Side-chain swaps in a minibinder against an MPN domain-containing protein

A leucine near the end of a helix marked this site on the target, an MPN domain-containing protein from Gammaproteobacteria, possibly represented by just one domain. The binder was a helical protein of 63 residues. All structures and binding outcomes here were computed, and none was measured.

Target sequence: MAFTSTQAARDWLKLKMAGLEREEFIVLYLNQQNQLIAHETLFTGTINSTEVHPREVVKRALYFNAAAVIIAHNHPSGDPTPSQADKTITLRLMQALALVDIHLLDHLVVGGMEIVSFAERGWL

Starting binder: DDWIEILEELKDLIPDLNPAQLRKMLRTLKRLAREENRSSAFREELYEVIREIEEQIYKFEKQ

Structure prediction before any mutation:
């Protein structure tokens, strides 16, 4: 599967995450051509800085030899509005990945069939 | 911007990395250490992490 745009990633994520009953945090690992090389669910449950650890994301991204990542999680409520905790963990992950020259391309929050993109909002 | 905390988390990763991963991380950190707009506290922590990576690489090369 190759992702050549964030729209392709959004469509895939809607299919995967719509209807989930719990919050899941997923990382998409991409090569230099922004093609998906792997994906993982790294955490289930409430997303915050004490539960999502930058070193684990970095470790997995290095394992896959990723050039870039997209992170995503869902809100079972159906409301895709990011929380302050979502914004905080996004910044921390971006900073950690930058230290190993891996680009955080976007954070996508899935609420039902709606998605909020950090990149589209200018938060990245 | 709490870069020092991020560097401490990455330092904990070092024992789990293979030599190729260590060299990739080392290359990036050395480039960052040469940038002029970094605080002295960040540079000190960065050099500590660099030293730990070099020490781990040396351990692999002695075997």
């Amino acid at each position: 599967m190759a992702f050549t745009s964030t729209q392709a990633a959004r469509d895939w994520l809607k299919l995967k995450m719509a209807g989930l009953e719990r919050e899941e945090f997923i990382v998409l690992y991409l090569n230099q051509q922004n093609q998906l090389i792997a994906h993982e669910t790294l955490f289930t449950g409430t997303i915050n800085s004490t539960e999502v650890h930058p070193r684990e994301v970095v470790k997995r991204a290095l394992y896959f030899n990723a050039a870039a990542v997209i992170i995503a999680h869902n809100h079972p409520s159906g409301d895709p509005t990011p929380s302050q905790a979502d914004k905080t963990i996004t910044l921390r992950l971006m900073q950690a990945l930058a230290l190993v020259d891996i680009h955080l391309l976007d954070h996508l929050v899935v609420g039902g069939m709606e998605i909020v993109s950090f990149a589209e909002r200018g938060w990245l | 911007d709490d870069w020092i905390e991020i560097l401490e988390e990455l330092k904990d990763l070092i024992p789990d990395l293979n030599p190729a991963q260590l060299r990739k991380m080392l290359r990036t950190l050395k480039r960052l250490a040469r940038e002029e707009n970094r605080s002295s506290a960040f540079r000190e922590e960065l050099y500590e992490v660099i030293r730990e990576i070099e020490e781990q690489i040396y351990k692999f090369e002695k075997q």

The binder's first helix ran past target Gln95, Arg92, Arg55 and Lys59, while its second met Leu62, Val100 and Asp101. Both touched that leucine, Leu99. Every swap was made in the binder, starting from the best design so far, and only improvements were kept.

1. With leucine 13 changed to tyrosine and glutamine 21 to tryptophan, binding probably deteriorated sharply. Leu13 had rested on target Val58 and Lys59, and Gln21 had grazed target Leu62 and Tyr63. Two aromatic rings may have been too bulky, but the variant could not be placed reliably.

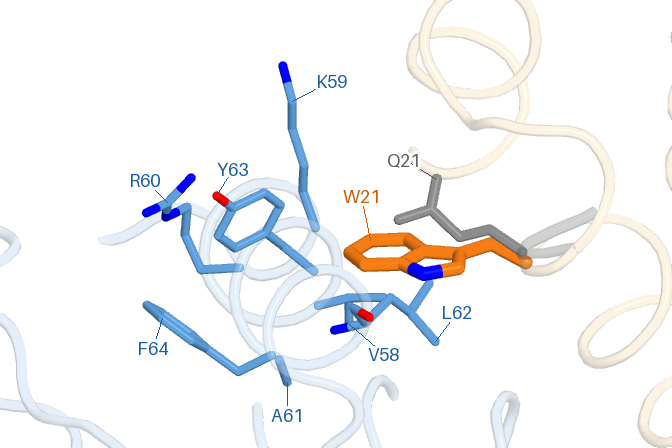
Glutamine 21 to tryptophan, overlaid on the earlier pose near target Leu62 and Tyr63, with the old side chain gray, the new orange and the target blue. In every panel, a dashed line is a polar contact in that particular model; the text follows the consensus of the predictions, so the two can differ.

2. Once glutamate 9 became aspartate, the predicted grip loosened. A salt bridge to target Arg55 replaced packing on Pro54 and a hydrogen bond to the Arg55 backbone. Binder Arg31 also lost its bridge to target Asp101, and other second-helix contacts went, suggesting that the shorter acid shifted the pose.

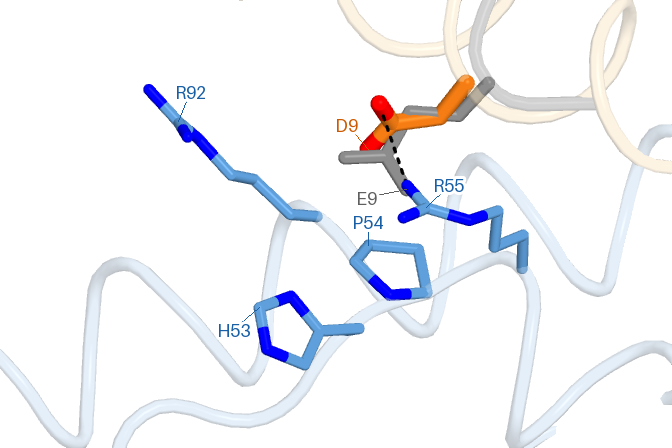
Glutamate 9 to aspartate, beside target Pro54, Arg55 and Arg92.

3. For leucine 13 to valine with leucine 17 to proline, predicted affinity fell steeply. No dependable pose emerged. Valine might have underfilled the space against target Val58 and Lys59, or proline might have distorted the binder's loop near target Leu62.

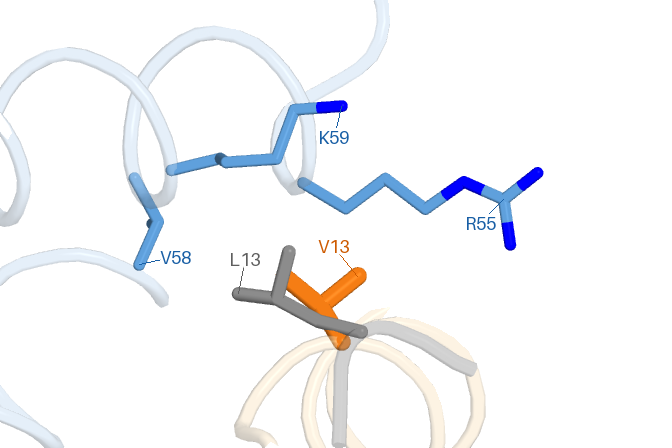
Leucine 13 to valine, beside target Arg55, Val58 and Lys59.

4. Leucine 13 to isoleucine with alanine 20 to arginine made a stronger binder in the model. Ile13 kept target Val58 and Lys59 and added Arg55, while Arg20 hydrogen-bonded to target Asn65, which alanine had not reached. Either could have helped, and both were carried forward.

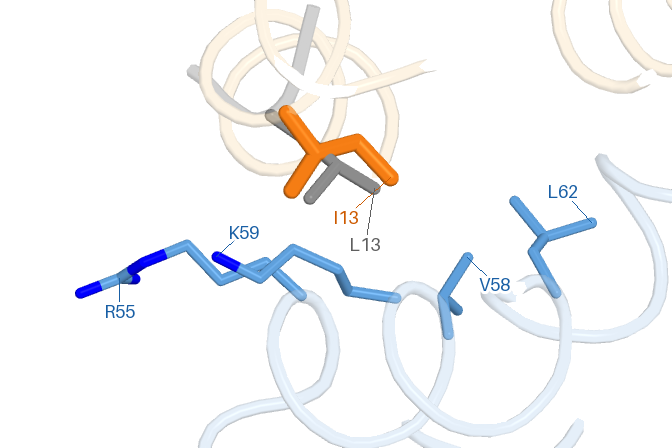
Leucine 13 to isoleucine, among target Arg55, Val58, Lys59 and Leu62.

5. Aspartate 12 to isoleucine was expected to strengthen the complex. The aspartate had only brushed target Arg55, whereas isoleucine packed against it. Arginine has a hydrocarbon stem beneath its charge, and covering that was plausibly worth more than a loosely placed acid. This became the best design so far.

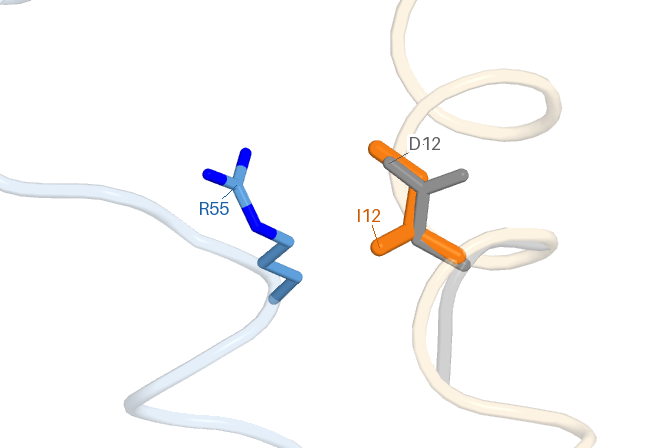
Aspartate 12 to isoleucine, beside target Arg55.

6. For aspartate 2 to glutamate, the computed result was parity with the best design so far. Both acids merely skimmed target Gln95, so the extra length apparently bought nothing.

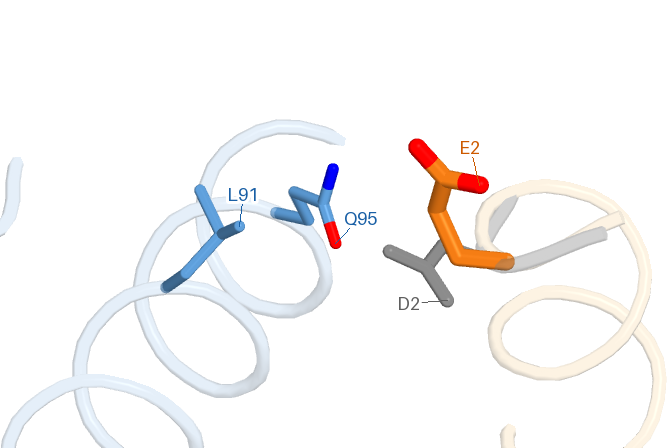
Aspartate 2 to glutamate, near target Leu91 and Gln95.

7. With leucines 17 and 32 both changed to glutamine, binding probably suffered badly. Gln32 gained hydrogen bonds to the backbone of target Ala98 and Leu99, but Gln17 gave up the leucine's packing on target Leu62. Lost hydrophobic cover may have outweighed the new bonds, though neither swap was tried alone.

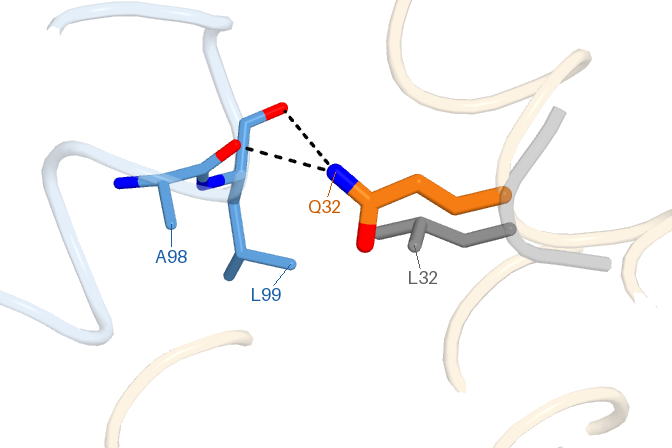
Leucine 32 to glutamine, beside target Ala98 and Leu99.

8. After leucine 7 was shortened to valine, the modelled grip was about as tight as before. Valine still lay against target Leu99, and binder Leu32 now packed there too. A smaller hydrophobic group seemed sufficient.

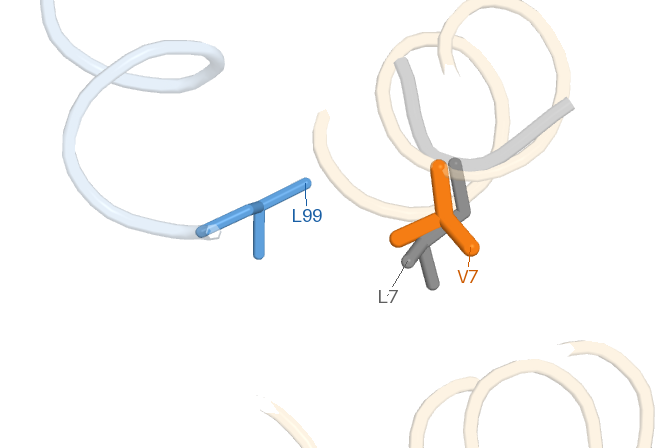
Leucine 7 to valine, against target Leu99.

9. For leucine 7 to serine with leucine 32 to alanine, predicted affinity dropped. Unlike valine, serine lost target Leu99, while Ala32 remained marginal. Binder Phe42 and Leu46 came into contact with Leu99, perhaps reflecting repacking after both leucines shrank.

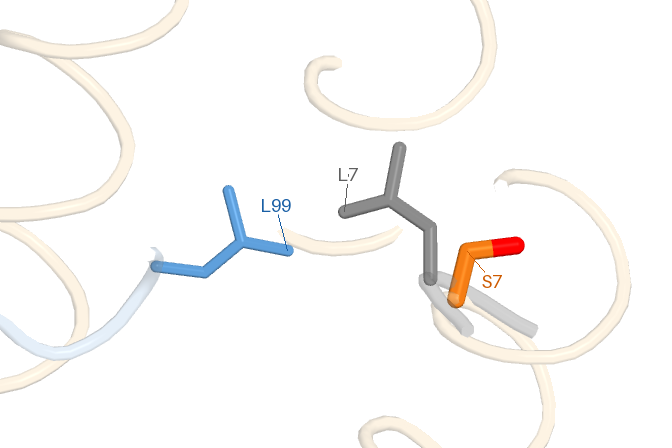
Leucine 7 to serine, near target Leu99.

10. Glutamine 21 to phenylalanine with threonine 28 to lysine left a much weaker binder in the prediction. Phe21 still touched target Leu62 but lost the hydrogen bond glutamine had been making to its backbone. Lys28 gained a salt bridge to target Asp101 while leaving Val100. Either larger side chain could have disturbed the second helix's fit.

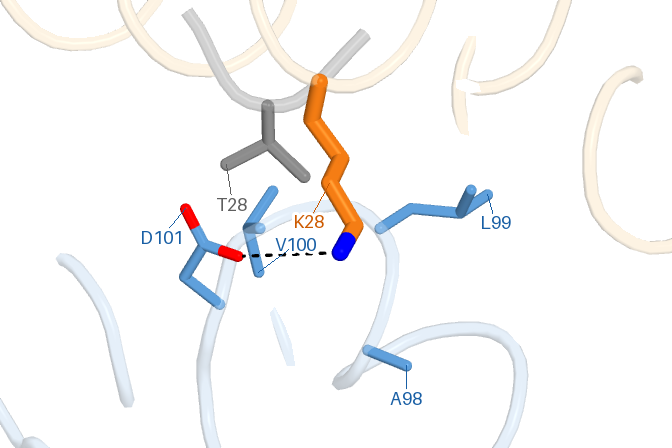
Threonine 28 to lysine, near target Leu99, Val100 and Asp101.

11. Glutamate 9 to aspartate with glutamine 21 to alanine was expected to tighten the complex. Asp9 held target Arg55 by both salt bridge and backbone hydrogen bond, giving up Pro54 and Arg92. Ala21 stayed against target Leu62, and binder Arg20 now hydrogen-bonded to the backbone of target Leu62 and Tyr63, perhaps using the vacated space. Aspartate had fared worse in design 2, so the gain may have come from alanine or depended on the intervening swaps. Both changes were kept.

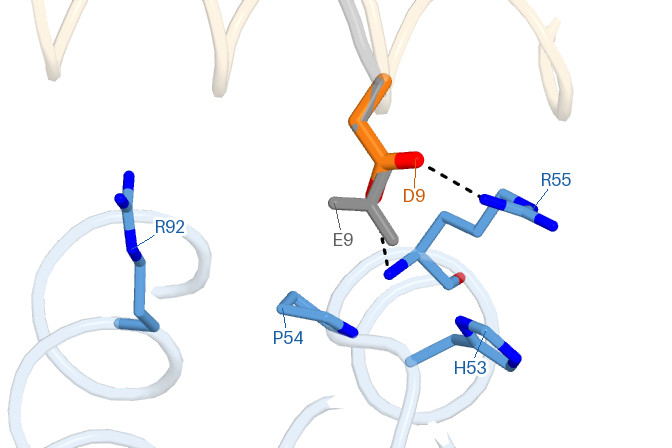
Glutamate 9 to aspartate, with target Pro54, Arg55 and Arg92.

12. Leucine 32 to methionine with tyrosine 58 to valine came out level in computed binding. Methionine turned a glancing contact with target Leu99 into proper packing, to no evident benefit. Binder position 58, on the third helix, stayed clear of the target.

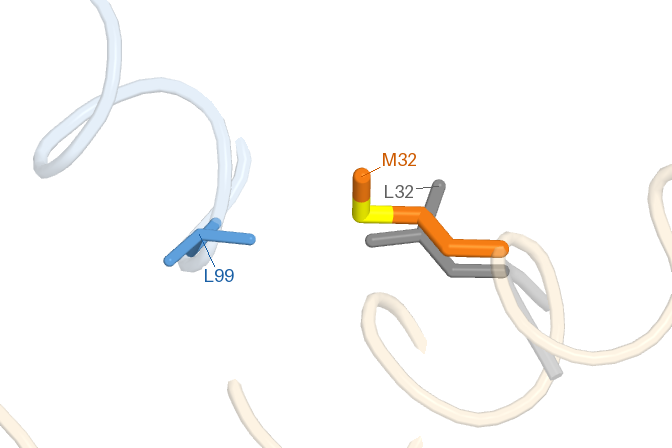
Leucine 32 to methionine, beside target Leu99.

13. With threonine 28 changed to leucine, binding probably worsened greatly. Threonine had nestled against target Leu99 and Val100, whereas leucine lay on Val100 and Asp101. Binder Met25 lost target Val100, and binder Leu29 lost Leu99. The space seemed to suit a compact residue, as the lysine variant had also suggested.

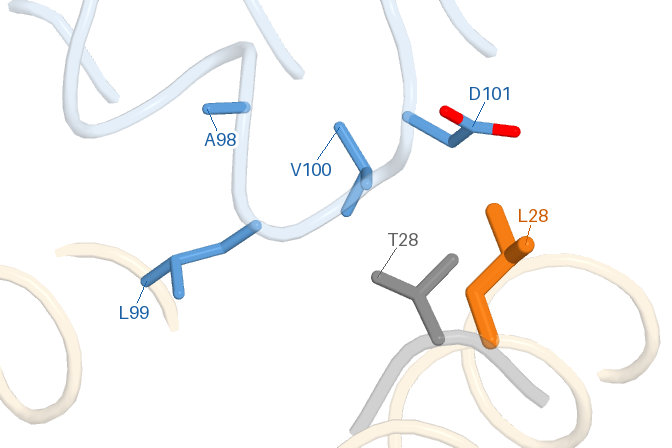
Threonine 28 to leucine, near target Leu99, Val100 and Asp101.

14. Once aspartate 2 became glutamate and glutamate 44 became aspartate, the predicted grip hardly changed. Glu2 reached target Arg92 and formed a salt bridge, but such an exposed pair may be worth little in water. Binder position 44 made no lasting contact either way.

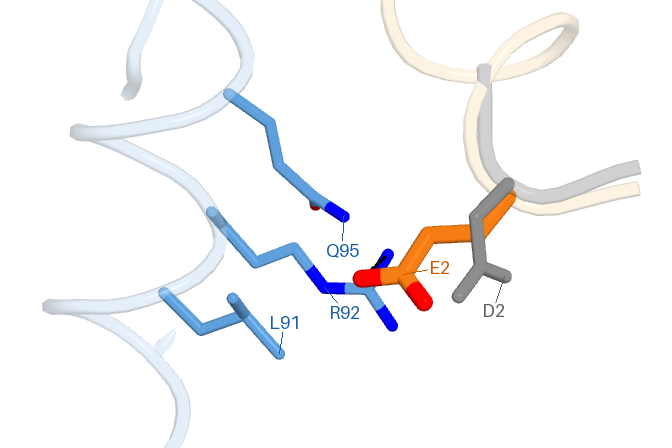
Aspartate 2 to glutamate, near target Arg92 and Gln95.

15. For aspartate 2 to glutamate with threonine 28 to leucine, predicted affinity fell a long way. Glu2 only grazed target Gln95, and Leu28 again traded target Leu99 for Asp101. Since that leucine had produced a similar loss alone, it was the likely cause.

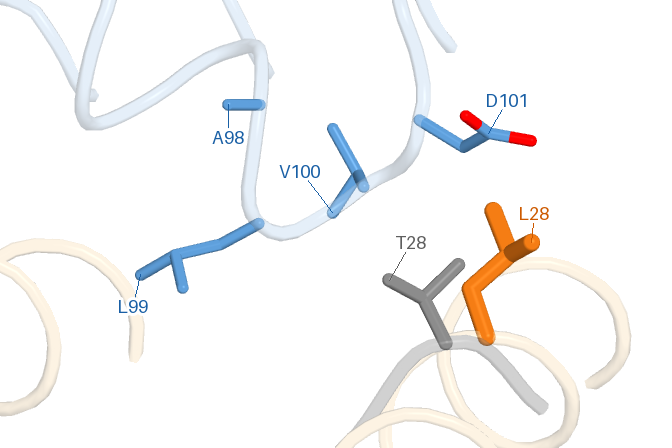
Threonine 28 to leucine, beside target Leu99, Val100 and Asp101.

16. Alanine 21 to glutamate left an about equally good binder in the model. Glu21 kept target Leu62 and gained a hydrogen bond to the Tyr63 backbone, just as binder Arg20 lost its own. The exchange may have cancelled out, and it suggested that this position could take more than alanine.

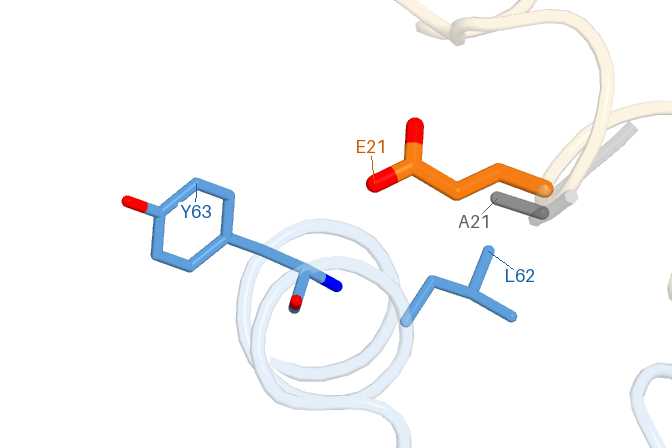
Alanine 21 to glutamate, beside target Leu62 and Tyr63.

17. Proline 19 to leucine with leucine 32 to methionine was expected to leave the complex much as it was. Neither residue at 19 engaged the target, and the closer packing of Met32 on target Leu99 again brought no visible reward.

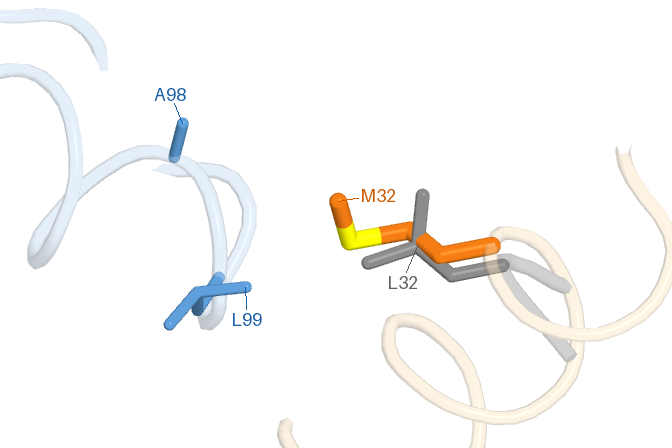
Leucine 32 to methionine, near target Ala98 and Leu99.

18. Aspartate 2 to glutamate, on its own, matched the best design so far in computed binding. A faint contact with target Arg92 became a faint one with Gln95, and the salt bridge of design 14 did not recur.

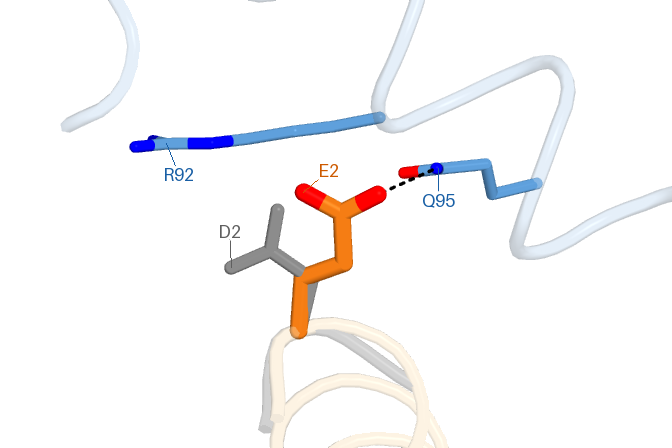
Aspartate 2 to glutamate, with target Arg92 and Gln95.

19. With tryptophan 3 changed to leucine and leucine 29 to phenylalanine, binding probably stayed about the same. Leu3 lost target Gln95, but both new residues still covered target Leu99, though binder Thr28 slipped off it. Keeping that leucine covered may have mattered more than which hydrophobic groups did it.

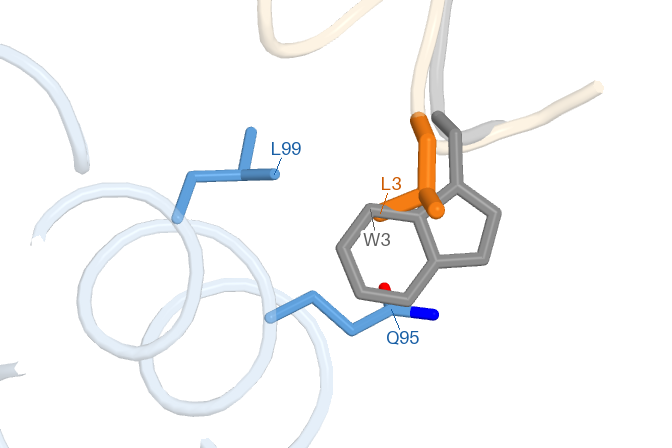
Tryptophan 3 to leucine, beside target Gln95 and Leu99.

Design 11 was the best overall, with a confidently modelled interface and predicted binding far better than at the start. It carried glutamate 9 to aspartate, aspartate 12 to isoleucine, leucine 13 to isoleucine, alanine 20 to arginine and glutamine 21 to alanine.

Final binder: DDWIEILEDLKIIIPDLNPRALRKMLRTLKRLAREENRSSAFREELYEVIREIEEQIYKFEKQ

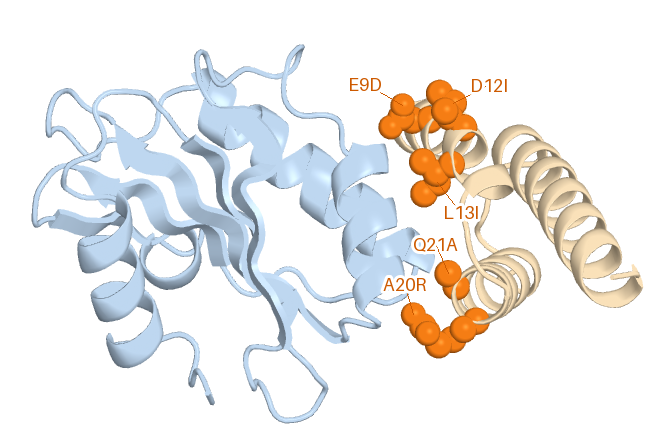
The final complex, with the target pale blue, the binder pale orange and the changed side chains as orange spheres.

The predictions favored hydrophobic cover over target Leu99, supplied by binder positions 3, 6, 7, 10 and 29, with some latitude in size. They favored compact threonine at binder position 28, against target Leu99 and Val100. Target Arg55, Val58 and Lys59 suited aliphatic residues at binder positions 10, 12 and 13, with acids at 9 and 16 pairing with the charges. Around target Leu62, Tyr63 and Asn65, the preferred binder arrangement was Leu17, Arg20 reaching the backbone, and alanine or glutamate at 21.

The clearest thing to avoid was enlarging binder position 28. Aromatics at 13 or 21, valine at 13, proline or glutamine at 17, serine at 7, and glutamine or alanine at 32 were also suspect, though each appeared only in paired swaps. Extra contacts at the rim, from binder positions 2 and 32, brought no predicted gain.